The site considered here, on a bacterial restriction endonuclease, mixes acidic and hydrophobic side chains across a helix, a loop and a strand. A binder must compensate the polar groups it strips of water while fitting the nonpolar surface between them. All structures and binding effects described below are inferred by computation, not observed.

Target sequence: MTYDNFKNSLNGRIFGDDLNYEILETVLKNPKRYIGLFRITNAKTKLIQNLTQSCEIKFGDFLEEILTKYIEEMGYKNLEKNIGKDEKGKMLSADQVFEKDDKIYLIEQKVRDDHDSTKKRGQYANLIKKIHCLKTNFPNKKINASMWFSDDGLKKNKNYYLEEISLNTDKDVEISLFYGKEIFKILFNREDIWNELVTHLKQNKAERSNEILSIPDFDTSDEILKALHKLKVKCPKLIKELTSNKPDFVEIRKELFPTGKNLQGL

Starting nanobody: DVQLVESGGGVVQPGGSLRLSCVASGYTFSSYAMGWYRQAPGKEREKVAHISLSGRTNYADSAKGRFTISRDESKNTVYLQMNSLRPEDTAAYYCRAINAQISRSYWGQGTLVTVSS

Co-folded model of the target and the binder:
């Protein structure tokens, strides 16, 4: 895919217009988390922390979306990602599910293989649940399931996953573990697509190399004014509380809306 | 590519023993889980025994207590020791190698085991 299409998808998911609305909603639903004498940092600093965490989650969602597009470009047929329900009735969604040559492919993806050893058992158990759902939906087809960590910088639980995978005896199911480029090189035989992805990510980072993550001025910025009006339509109760005499909201206004410019006419 | 060559099959009387061998070449043996499967005429291929990367074993109910899977890393070989053989054990026996890091499993050509009087 072109860099322009890649860039538009990445920026639209992570830095899209809904970000300012989400920030406002988060503050107004729980103002006491951002104020008070026993918070050493101001409300704006706490918001930057929350924004950083939200951006990392959205980046994971972007990587899922972009791989789905690359899978189609490589000549596979993407399938419905809602694959059914588990034994407790909870909906199961695949990160990637696709087909070619009478074989069903499943990819479960994460960015990093990190230090949280309790999560490793849950991650593998979820993969197995999704394989069982696919066997039910496609009883006469072979299944190729992969666990993929897109950042190969940490491989903390590699030996655990390899041992668990090595216990699989079902002749109709193959389960594989991949880090970084390995899935493109080995599963897809398209390492060129990995190289393109890396080039696009590098170019996007270079274009933002001097960016300091910041929040628009709540008191005076047009971006926040637009988001306040959107919130007034979608959740008028929160706007009523923001303008109320409740102590928490009085303090939030002092910190984030000191002149009240953007609050005029709400 | 991985190549698997089975040997040790033959004709044996009920109650007898056989030792099957599967020699692997063209790969790092320690990266593979290994298994033995069998297929009787007119039936589907079924698991008999399995050994993981760490040496953990798993057996079909029909094989428990009579068959033992083992691996010798120095010889790139997996074995199936079959004791107390029965006519129902008559089948073609296949070695399987499974590698999670290359998304592949491989099968040998098979060795025939016949248990008859």

Residues are numbered sequentially along each chain, without an antibody numbering scheme. In the starting design, which is the first baseline, the binder's CDR2 lies against the target helix around E163, S166 and L167. CDR3 reaches the target strand from E174 to L177, and framework residues Y37 and K47 meet target T169 in the intervening loop. Mutations always refer to the binder.

## Variant 1: S52R and R56T

With S52R and R56T in CDR2, the nanobody is predicted to bind far more weakly. In the baseline, S52 hydrogen-bonds to target E163, R56 forms a salt bridge with it, and both rest against target L167. The variant has no reliable placement, so its new contacts are unknown. Moving the arginine preserves net charge but probably not the geometry needed to reach the carboxylate.

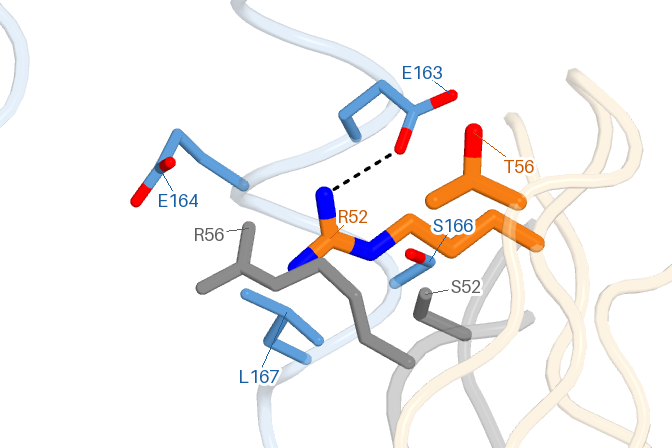
S52R and R56T near target E163, E164, S166 and L167, with old side chains gray, new ones orange and target residues blue. The close-ups each come from a single predicted structure, whose polar contacts are dashed; the discussion ignores those that don't recur across predictions.

## Variant 2: S52R and S54T

Pairing S52R with S54T gives a large predicted loss, with no dependable binding mode. Baseline S54 hydrogen-bonds to target E163 through both backbone and side chain. Threonine retains a hydroxyl and R56 is still present, so suspicion falls on the bulky arginine at 52, although it is not tested alone.

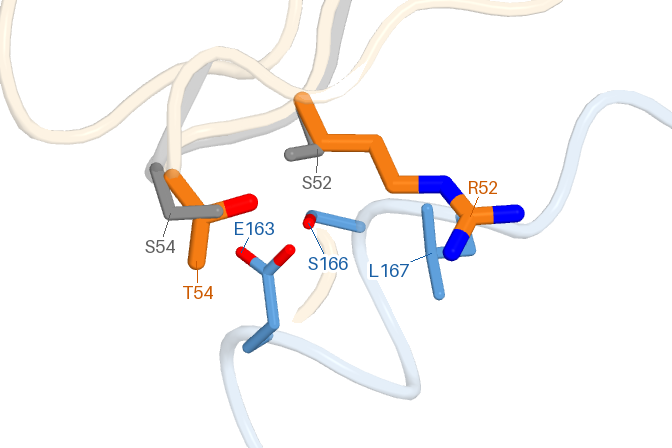
Superposed view of S52R and S54T beside target E163, S166 and L167.

## Variant 3: L53Y and R56G

The CDR2 mutations L53Y and R56G are expected to reduce affinity sharply. Baseline L53 lies against target L162 and S166, and its backbone hydrogen-bonds to S166. Tyrosine may be too large here, while glycine removes the side chain that pairs with target E163. The complex is too uncertain to show which matters more.

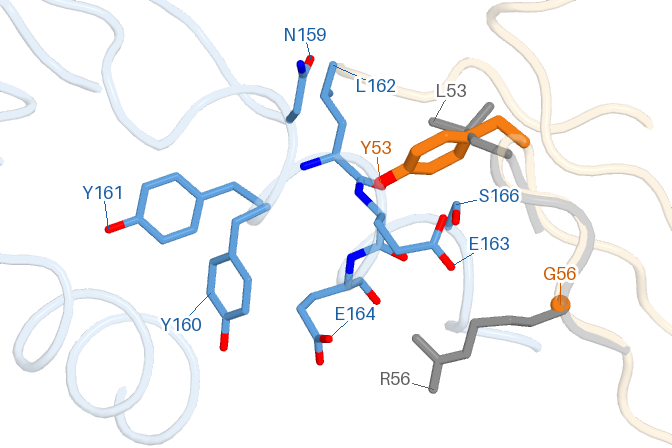
Superposed view of L53Y and R56G along the target segment from N159 to S166.

## Variant 4: S52P and R96L

S52P, combined with R96L in CDR3, ranks far lower. Proline lacks the hydroxyl that S52 offers target E163 and constrains the backbone. Leucine shortens and neutralizes a side chain that lies against target K171, in a loop flanked by acidic residues. Either could explain why no convincing complex emerges.

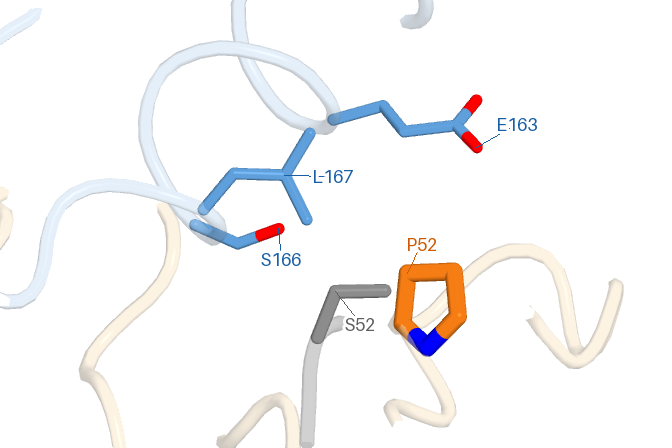
S52P with target E163, S166 and L167.

## Variant 5: S52N and R56W

Introducing S52N and R56W is expected to hurt considerably, and the binder's position becomes uncertain. Asparagine can donate hydrogen bonds but needs more room than serine. Tryptophan could in principle cover target L167, yet it cannot replace the salt bridge to target E163.

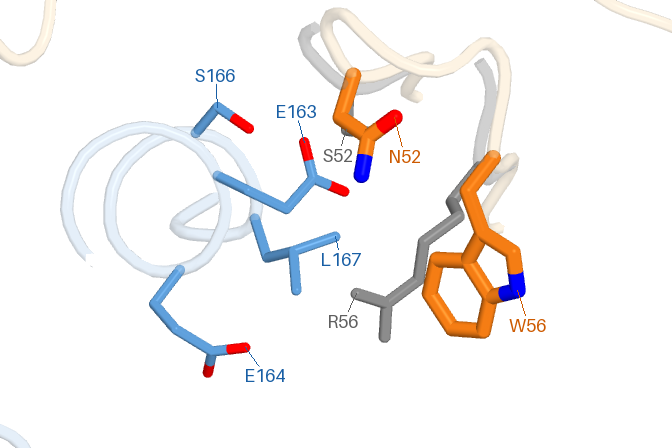
Superposed view of S52N and R56W near target E163, E164, S166 and L167.

## Variant 6: S52K and S105P

S52K together with the CDR3 mutation S105P brings a steep predicted loss, leaving no trustworthy arrangement. Lysine complements the charge of target E163 but, like arginine, may be too long for position 52. Proline removes the hydroxyl and backbone NH of S105, a residue that hydrogen-bonds to target E174 in the baseline.

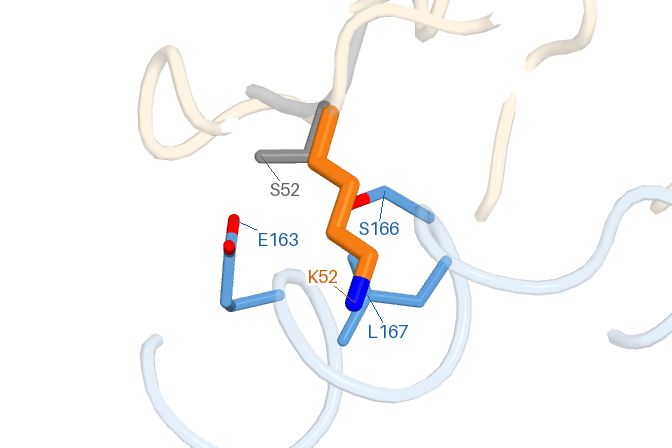
Superposed view of S52K beside target E163, S166 and L167.

## Variant 7: R56M and Q101V

The variant carrying R56M and, in CDR3, Q101V is predicted to bind much more weakly. Methionine resembles arginine's flexible stem but lacks the charge that engages target E163. Baseline Q101 touches target L162, a seemingly suitable neighbor for valine, although the shorter, branched side chain may not reach it. No reliable complex is available to check.

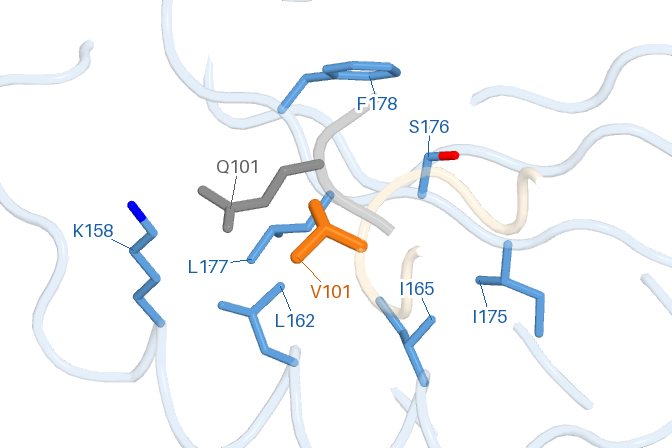
Superposed view of Q101V among target residues including L162, I165 and L177.

## Variant 8: L53Y and Q101H

Combining L53Y with Q101H ranks far below the baseline and yields no credible placement. Both original residues contact target L162, and rigid rings at both positions may crowd it. L53Y has now accompanied a large predicted loss with R56 either removed or retained, though never as the sole mutation.

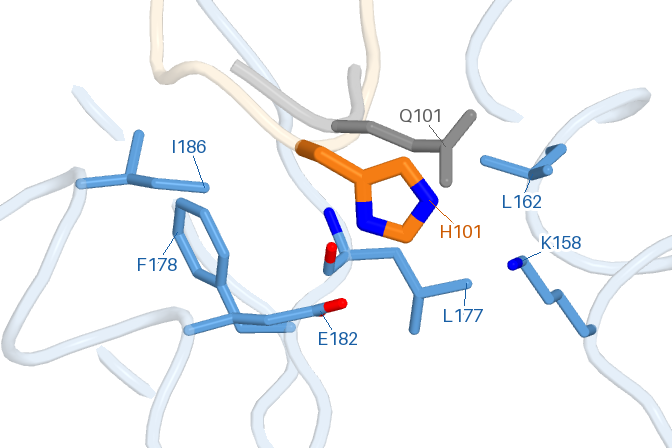
Q101H with target residues including L162, L177 and E182.

## Variant 9: S54D and R96F

S54D with R96F is expected to reduce affinity greatly. Aspartate puts a negative charge where serine hydrogen-bonds to target E163, which suggests repulsion. Phenylalanine, like leucine earlier, removes the charge and hydrogen-bond donors of R96 beside target K171. The binding mode is unresolved, so these explanations remain tentative.

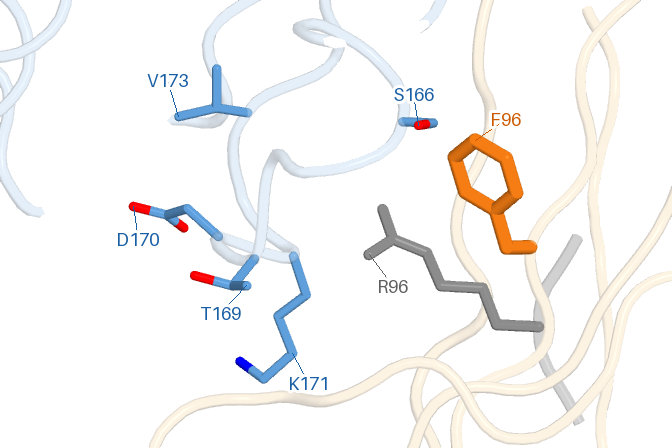
R96F near target S166, T169, D170, K171 and V173.

## Variant 10: H50N and Q101V

For H50N in CDR2 and Q101V, the result is a large predicted loss. Baseline H50 hydrogen-bonds to the backbone of target S166 and leans on T169, and the smaller asparagine may be unable to do both. Valine again replaces the glutamine next to target L162. With no well-defined complex, neither mutation can be singled out.

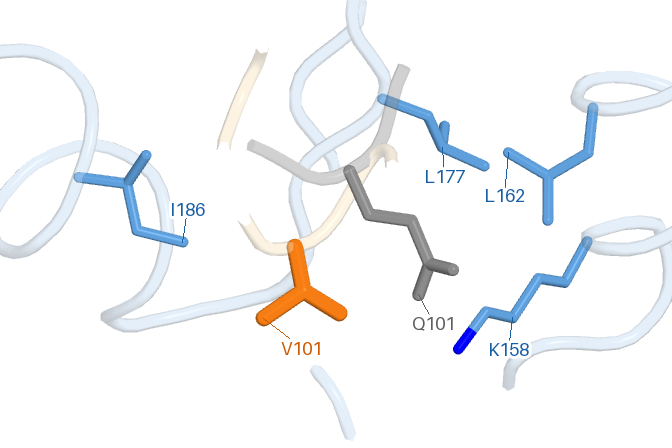
Q101V with target K158, L162, L177 and I186.

## Variant 11: S54L and S103G

S54L and the CDR3 mutation S103G are expected to enhance affinity substantially. L54 gives up the serine's side-chain hydrogen bond to target E163, but keeps the backbone bond and lies against the glutamate. The hydroxyl at 54 is therefore apparently dispensable.

S103 hydrogen-bonds to target N144 and S176, whereas G103 pairs backbone to backbone with target I175. Removing the side chain plausibly lets CDR3 settle against the strand. Elsewhere, binder Q101 leaves target L162 and hydrogen-bonds to E182, the backbone of binder I102 bonds to target S176, and binder S52 gains contact with target S166. The mutations cannot be credited separately, and both pass into the new baseline.

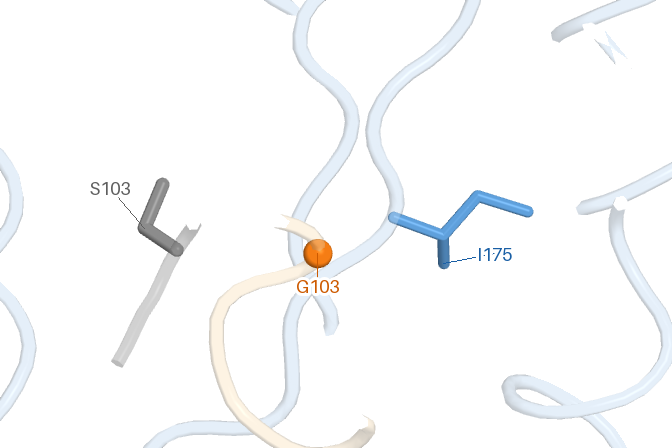
Superposed view of S103G next to target I175.

## Variant 12: N58F and A100V

Adding N58F in CDR2 and A100V in CDR3 is expected to hurt. Both original residues only graze the target in the current baseline. F58 now meets target L167, V100 meets target L162 and S166, and binder K47 gains a hydrogen bond to target T169. However, binder S52 loses contact with target S166 and L167, and binder Q101 loses a hydrogen bond to the backbone of target L177. The added bulk seems to displace more useful interactions, and the baseline stands.

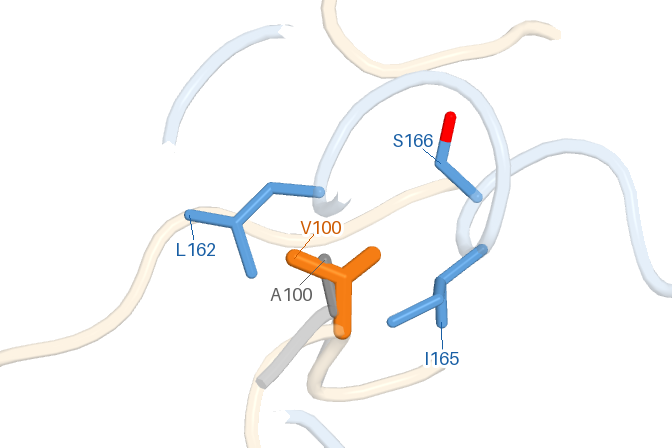
A100V with target L162, I165 and S166.

## Variant 13: A33I and S52Y

A33I in CDR1, along with S52Y, ranks far lower. Both small residues sit against target S166 in the baseline, but neither replacement keeps a stable target contact. The binder shifts, losing the hydrogen bonds from Y37 and H50 to the target backbone and the contact between K47 and target T169. Binder R96 now reaches target S166 and Y37 rests on T169, apparently without compensating. The likely cause is too little room against the helix, so neither mutation is kept.

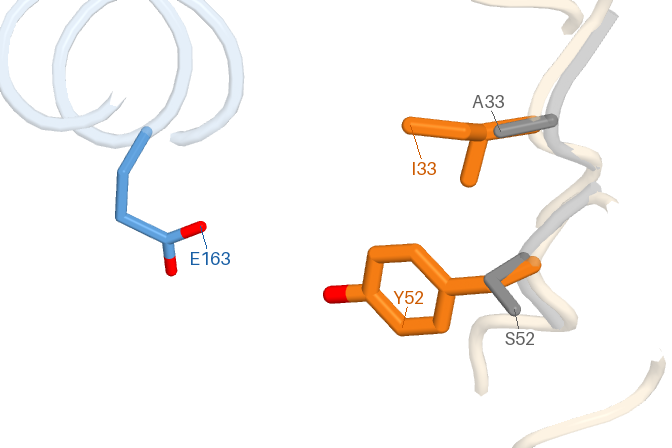
Superposed view of A33I and S52Y with target E163.

## Variant 14: N58Q and I102T

With N58Q and the CDR3 mutation I102T, the nanobody is predicted to bind more tightly. Glutamine's extra methylene appears to supply the reach asparagine lacks, and Q58 hydrogen-bonds to the backbone of target L167. T102 retains the backbone bond to target S176 but gives up isoleucine's contacts with target F178 and I186, so the contacts suggest no benefit from this mutation itself. At target T169, a hydrogen bond from binder K47 appears and the one from Y37 disappears. Both mutations are carried forward, their separate contributions unknown.

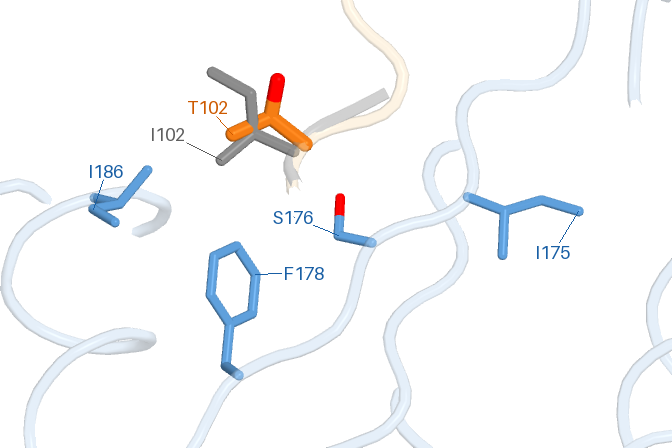
I102T near target I175, S176, F178 and I186.

## What the predictions favor

The best design overall is variant 14, which carries S54L, N58Q, I102T and S103G. It ranks far above the start and has a confidently modelled interface.

Its sequence: DVQLVESGGGVVQPGGSLRLSCVASGYTFSSYAMGWYRQAPGKEREKVAHISLLGRTQYADSAKGRFTISRDESKNTVYLQMNSLRPEDTAAYYCRAINAQTGRSYWGQGTLVTVSS

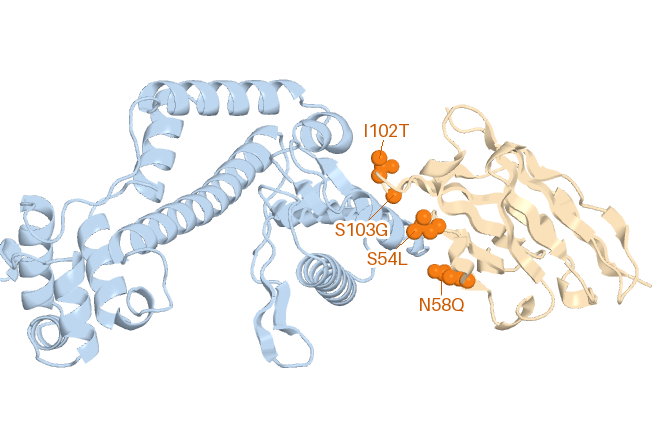
The whole complex, with the target pale blue, the binder pale orange and side chains that differ from the start as orange spheres.

Against the target helix, the predictions favor small binder residues at 33 and 52, with serine's hydroxyl serving target E163. They favor leucine at 53 and 54, and arginine at 56, which here forms salt bridges with target E163 and E164. Polar side chains of sufficient reach, H50, Q58 and R96, engage the target backbone at S166, L167 and T169, respectively, while K47 also holds T169.

Along the target strand, the preferred CDR3 makes backbone hydrogen bonds from positions 101 to 103, with glycine at 103 and a glutamine at 101 that reaches target E182. Hydrophobic contact from 102 appears unnecessary.

The predictions argue against replacing S52, removing the charge at 56 or 96, placing an acid beside target E163, and adding bulk merely to gain contact. Because every mutation is tested in a pair, each of these preferences remains an inference.